Substitutions in a minibinder against hydrogenase maturation protease

The target is hydrogenase maturation protease from Chromatiaceae.

Target sequence: MESELDANDDPGADILLIGLGNLLLGDEGVGVHVLRRLECDYSFEPAITLVDGGTSGLDLLPLFADHRRILMIDAIALDAPPGHIAVFRDADIRSVLNHKLSVHHLGVSDLLALVQLLDYGPTEIVLVGIVPECLELTLDLSSPVTAAIPAVIEQVGSILDTWGVALLESTSQSPTPGLSSSAIRAATQAR

Starting binder: SKTKEQKEYEEAYEEAYEKIKKAKNWEEKLEALEDFLKKRKIDKEAIERFKEFAEKLKKEKEQ

Here is the predicted structure of the unmutated complex.
Amino acid sequence: MESELDANDDPGADILLIGLGNLLLGDEGVGVHVLRRLECDYSFEPAITLVDGGTSGLDLLPLFADHRRILMIDAIALDAPPGHIAVFRDADIRSVLNHKLSVHHLGVSDLLALVQLLDYGPTEIVLVGIVPECLELTLDLSSPVTAAIPAVIEQVGSILDTWGVALLESTSQSPTPGLSSSAIRAATQAR
Amino acid sequence: SKTKEQKEYEEAYEEAYEKIKKAKNWEEKLEALEDFLKKRKIDKEAIERFKEFAEKLKKEKEQ
Repeated sequence: MESELDANDDPGADILLIGLGNLLLGDEGVGVHVLRRLECDYSFEPAITLVDGGTSGLDLLPLFADHRRILMIDAIALDAPPGHIAVFRDADIRSVLNHKLSVHHLGVSDLLALVQLLDYGPTEIVLVGIVPECLELTLDLSSPVTAAIPAVIEQVGSILDTWGVALLESTSQSPTPGLSSSAIRAATQAR
Repeated sequence: SKTKEQKEYEEAYEEAYEKIKKAKNWEEKLEALEDFLKKRKIDKEAIERFKEFAEKLKKEKEQ
């Protein structure tokens, strides 16, 4: 009985965090840039699935179908200043991705339509969107989009928290083998 | 206001939804989803990959 609850109640097992966009087109790659930052500089408790979805579109269907909750990060078209962050849920995501048509947004909106029409897999999908400034052929993010990244990460952490996942900033130091970081700090302070 | 492309998307989605609601078996659901993808001008190879996935899903549901 306890094993059934543990296997069925792991909140991280069915959570997908996916960055979307084209790294070659400036701010259109912001979702992937944020995902890479989260991968390198943060840890997740419990562990979740992180994916660079790039511009894969409909080919993401098996991945989406395998997860109950999905958090997407992508550039979005809104009448707002560059770097503005907005959050969309479920059916509202298709509407915002179709507002200004880019190739990868069309693929994602068709993917989301299939997910909803199949009625299989995810029960909750959230998009954290960032308004771009520059879509030129470059690997660099614009200044206002770069400046927004900490707030994007904070928004991601807030959403993950509502799903029972703690987003923890990693240090460059590893804990001593066999002891947790908490235990090490407590022993030091006792002196 | 919605663009022509947005209206066409919504119409294709609604048509597929109604067909799926009335579908009596997996084959009719798959046909509706395939028709949706064709209306969205998804390339043949992507539609074939979708159909392979849908066949796997059918087997999982039968278990």

All structures and binding outcomes here are predictions from modeled interfaces, not measurements.

The first mutant puts Q6R, L37Q, R49H and E60I into the starting binder, the initial template. There, Q6 touches target N98, L37 rests on target L114, R49 pairs with target D59, and E60 grazes target Y120. The mutant is predicted to bind far more weakly. It has no reliable placement, so contacts cannot explain the loss, though polar glutamine may suit target L114 poorly.

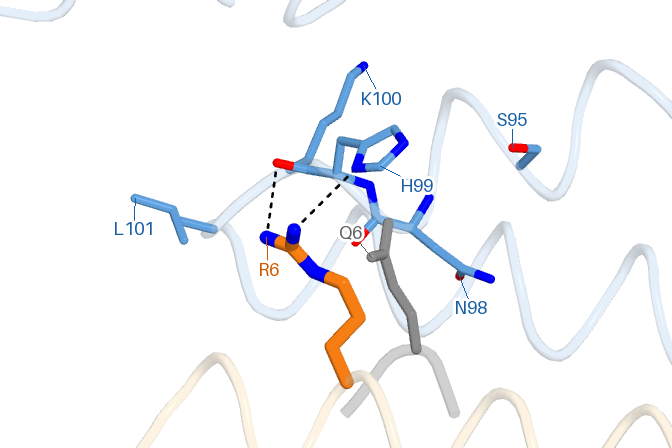
Binder Q6R near target N98 and H99, with the old side chain gray, the new one orange and target residues blue. Dashes in these pictures mark polar contacts in a single prediction; the text follows the consensus of the predictions, so the two can differ.

Next come Y9W, I20H and F53V. Binder Y9 hydrogen-bonds to target R94 and the S109 backbone, I20 touches target L117, and F53 covers target L61, P62 and A65. This mutant scores below the template. W9 gains a hydrogen bond to target D110, and H20 bonds to target D119 and the L117 backbone, but V53 no longer reaches target A65. Reduced hydrophobic coverage may outweigh the new bonds.

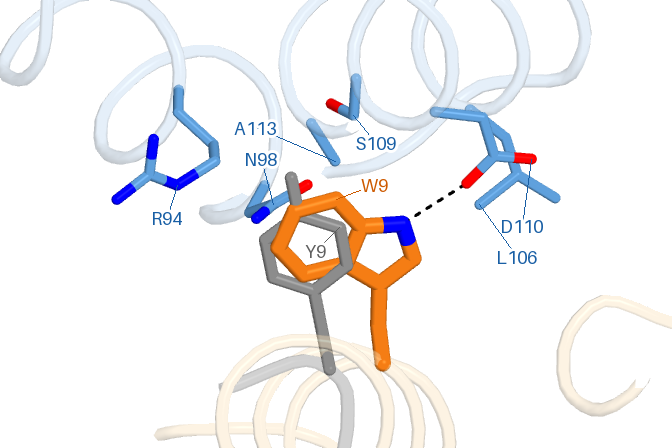
Binder Y9W among target R94, N98, S109, D110 and A113.

Y9W and F53V are then tried with I20 intact, again replacing the tyrosine on target R94 and the phenylalanine on target L61, P62 and A65. The pair is predicted to weaken binding. Both new residues repeat their previous contacts, so the loss does not require H20.

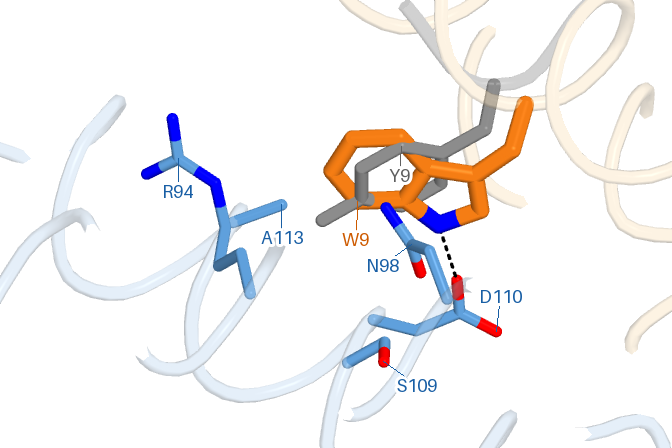
Binder Y9W beside target R94, D110 and A113.

Another mutant combines Q6E, Y9W, E10N and I20H. In the template, Q6, Y9 and I20 lie against target N98, R94 and L117 respectively, while E10 has no steady partner. The combination is predicted to bind more tightly and becomes the template. E6 hydrogen-bonds to target H99, H20 bonds to the target L117 backbone, and W9 spreads over target R94, N98, S109 and A113 while bonding to D110. Salt bridges also appear from binder E5 to target K100 and from binder K29 to target D119. No substitution is isolated, but this result with W9 and H20 points to F53V as the earlier liability.

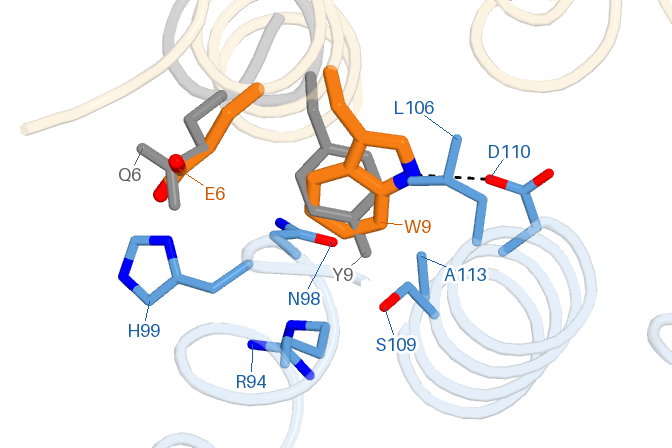
Binder Y9W and Q6E with target R94, N98, H99 and D110.

E5A and R40I replace residues that form salt bridges with target K100 and D110, respectively. Together they are predicted to destabilize the complex greatly. No dependable bound arrangement emerges. A plausible cause is that isoleucine cannot balance the charge of target D110, although E5A may contribute.

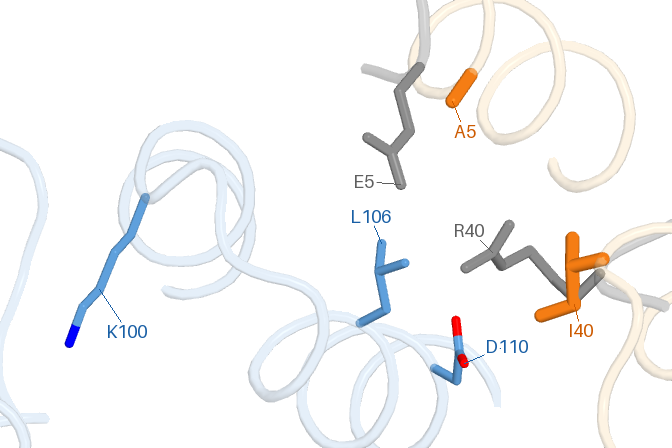
Binder R40I and E5A near target K100, L106 and D110.

R40Y and L57I change the partner of target D110 and the leucine resting on target Y120. The mutant scores far below the template. Its position on the target is uncertain. Tyrosine lacks arginine's positive charge and isoleucine branches closer to the backbone than leucine, so either could be responsible.

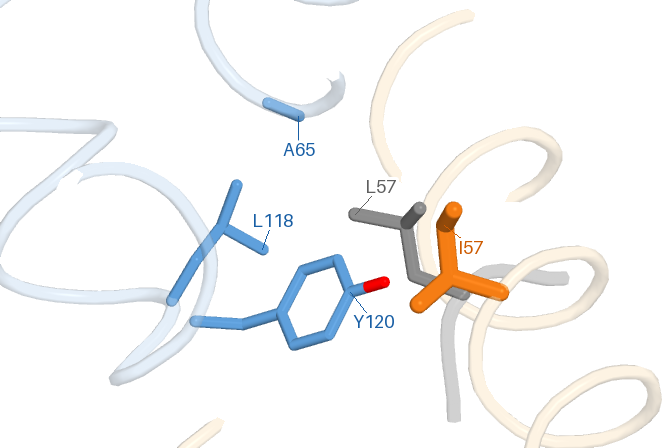
Binder L57I, laid onto the template's pose, near target A65, L118 and Y120.

The next set is E6L, W9F, L57M and K61L. Binder E6, W9 and K61 hydrogen-bond to target H99, D110 and Y120 respectively, and L57 touches that same tyrosine. This mutant is predicted to bind much worse. Its contacts cannot be assigned, but none of the new side chains can reproduce those hydrogen bonds, which may account for the drop.

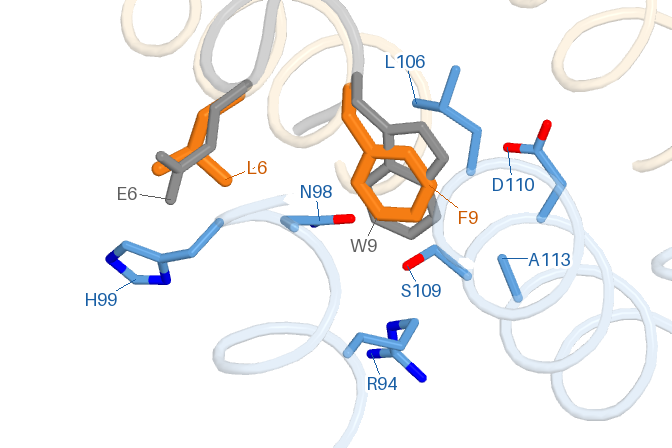
Binder W9F and E6L with target R94, N98, H99 and D110.

N10E and H20A alter an asparagine that brushes target N98 and a histidine that contacts target L117 and D119. The mutant scores about level with the template, which is retained. E10 has no steady partner, A20 hardly reaches target L117, and binder K29 loses its salt bridge. Binder Y13 and Y17 now pack against target L117, and W26 against target L118, perhaps compensating.

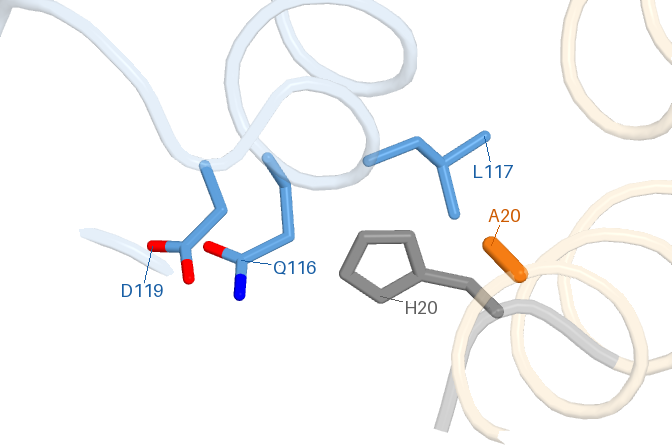
Binder H20A beside target Q116, L117 and D119.

E6Y, Y17R, L33D and A54G follow. In the template, E6 bonds to target H99, Y17 touches target Q116, L33 sits on target L114 and L118, and A54 skims target L118. The set is predicted to weaken binding sharply. The model finds no convincing way to seat it. Aspartate facing leucines is a likely cost, and glycine may loosen the binder's third helix.

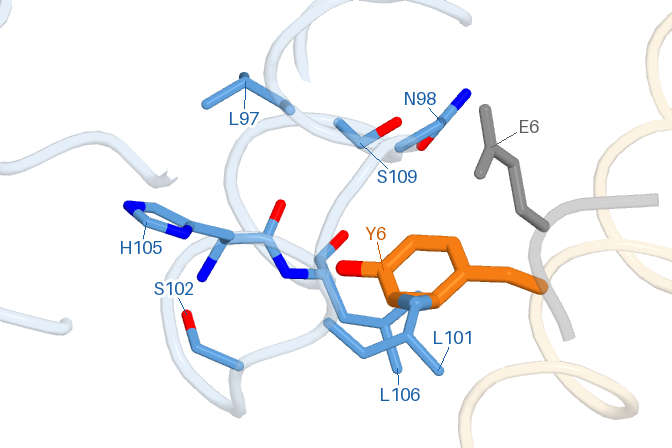
Binder E6Y near target N98, L101, S102 and H105.

A32L, L37V and L57T replace residues that respectively graze target L117, rest on target L114 and lean on target Y120. The result scores far below the template. No new contacts can be trusted, though the shorter valine and threonine may leave hydrophobic surface uncovered, and both favor helices less than leucine does.

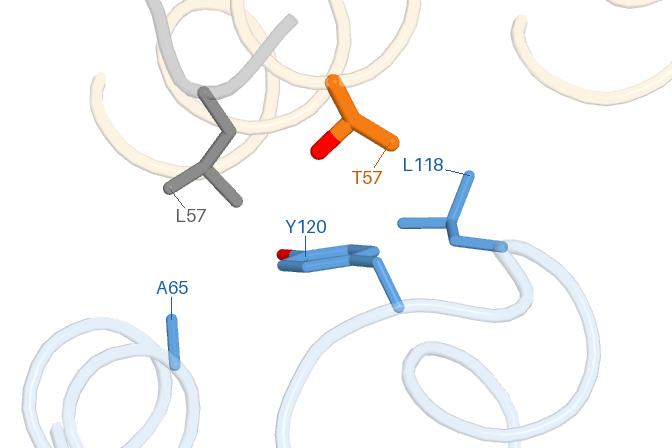
Binder L57T with target A65, L118 and Y120.

Y13K, Y17V, F36L and R40P come together. Binder Y13 touches target R94 and A113, Y17 meets target Q116, F36 covers target D110, A113 and L117, and R40 pairs with target D110. Predicted binding is much weaker. The bound geometry is unresolved. Lysine may repel target R94, while proline removes a charge and could distort the second helix.

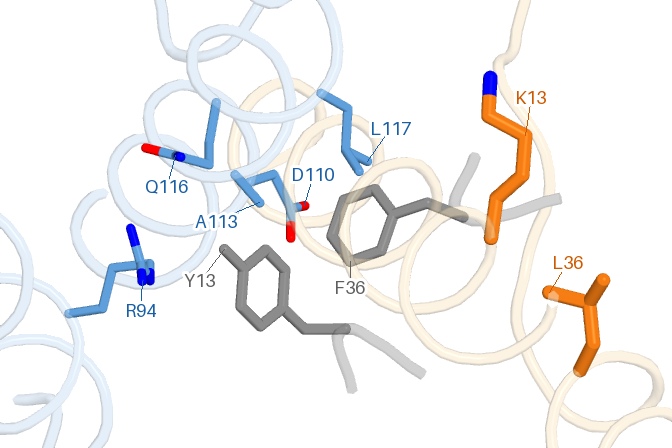
Binder Y13K and F36L, laid onto the template's pose, near target R94, D110, A113 and L117.

L33F, F36L, I42L and L57N all alter packing residues. L33 lies on target L114 and L118, F36 on target D110, A113 and L117, I42 on target L58, and L57 on target Y120. The substitutions are predicted to destabilize the complex severely. Without a credible pose the cause stays open; altered shapes and a polar residue at binder position 57 are both candidates.

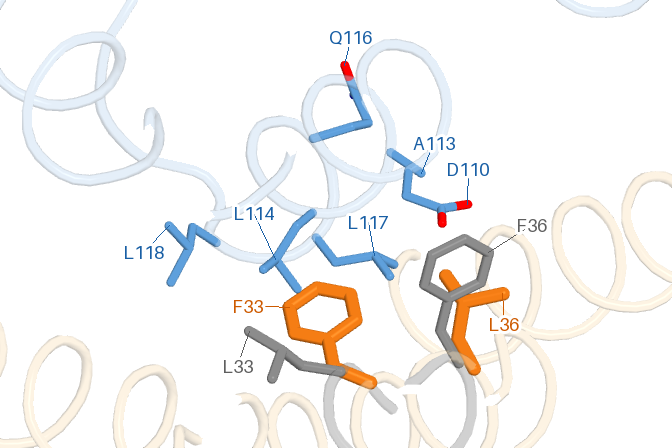
Binder L33F and F36L, laid onto the template's pose, near target A113, L114, L117 and L118.

E5L and Y13F replace the glutamate paired with target K100 and the tyrosine on target R94 and A113. The pair is predicted to strengthen binding and is carried forward. L5 only brushes target L106, while F13 keeps the tyrosine's partners and adds target Q116. A ring without the hydroxyl may fit better, though neither substitution is tested alone. The salt bridge to target K100 appears dispensable, which shifts suspicion for the earlier E5A and R40I loss toward R40I.

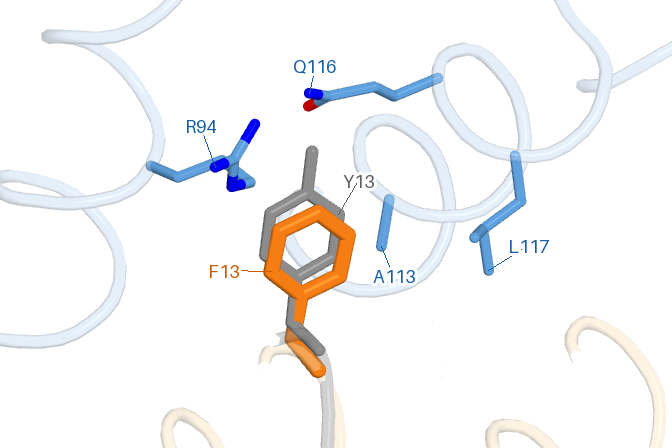
Binder Y13F among target R94, A113, Q116 and L117.

On this template, R40K, L57M and E60M change the arginine paired with target D110, the leucine on target L118 and Y120, and a glutamate grazing target Y120. The mutant is predicted to bind far worse. K40 keeps the salt bridge, M57 retains only target Y120, M60 has no steady partner, and binder R49 loses target D59. These modest shifts do not readily explain so large a drop, but keeping a positive charge at position 40 is not enough to prevent it.

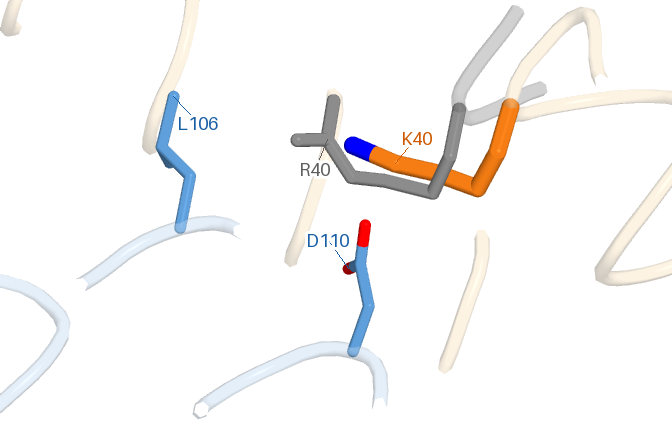
Binder R40K beside target L106 and D110.

W26F, L33A and R49E are next. Binder W26 has no steady target contact, L33 touches target L114 and L118, and R49 forms a salt bridge with target D59. The mutant scores above the template and replaces it. F26 lightly touches target L118 and Y120, A33 meets target L117, and E49 lies against target L58. Binder F13 and Y17 also gain target L117, and L5 gains target S102. The small alanine may let the helices settle differently, but its effect cannot be separated from the others.

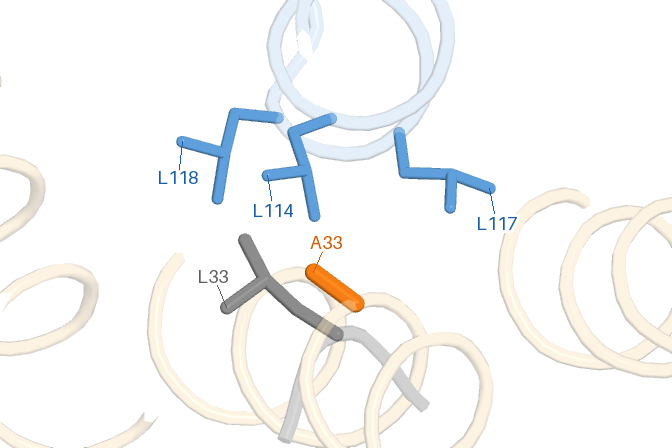
Binder L33A facing target L114, L117 and L118.

This last mutant is the best design overall and is predicted to bind far more tightly than the start. It carries E5L, Q6E, Y9W, E10N, Y13F, I20H, W26F, L33A and R49E.

Final binder: SKTKLEKEWNEAFEEAYEKHKKAKNFEEKLEAAEDFLKKRKIDKEAIEEFKEFAEKLKKEKEQ

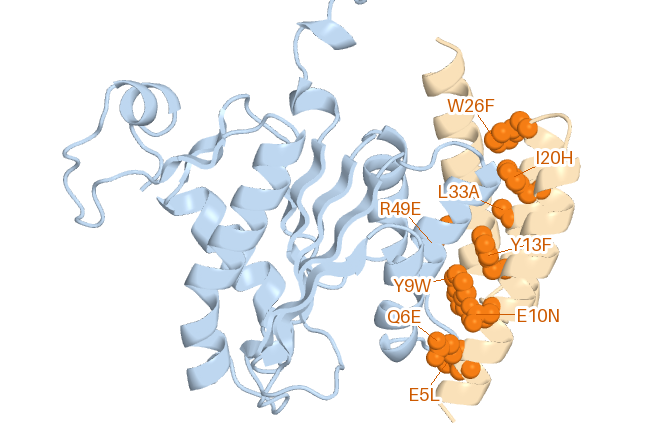
The final complex, with the target pale blue, the binder pale orange and side chains that differ from the start as orange spheres.

The predictions favor hydrophobic coverage of the target helix bearing A113, L114, L117 and L118. The binder supplies it through aromatic rings at 13, 17, 36 and 50 and leucines at 30 and 37, with room for alanine at 33. Binder F53 and L57 extend this coverage over target L58, L61, P62, A65 and Y120. Target D110 is best served by tryptophan at binder position 9 and arginine at 40, while binder K29 and K61 meet target D119 and D66. Binder H20 and the salt bridges to target K100 and D59 appear replaceable.

The predictions disfavor mutants that replace binder R40 or L57, shrink F36 or F53, or put polar or charged side chains at 33 and 37. Each of these changes is tested only alongside others, so the advice for any single position remains an inference.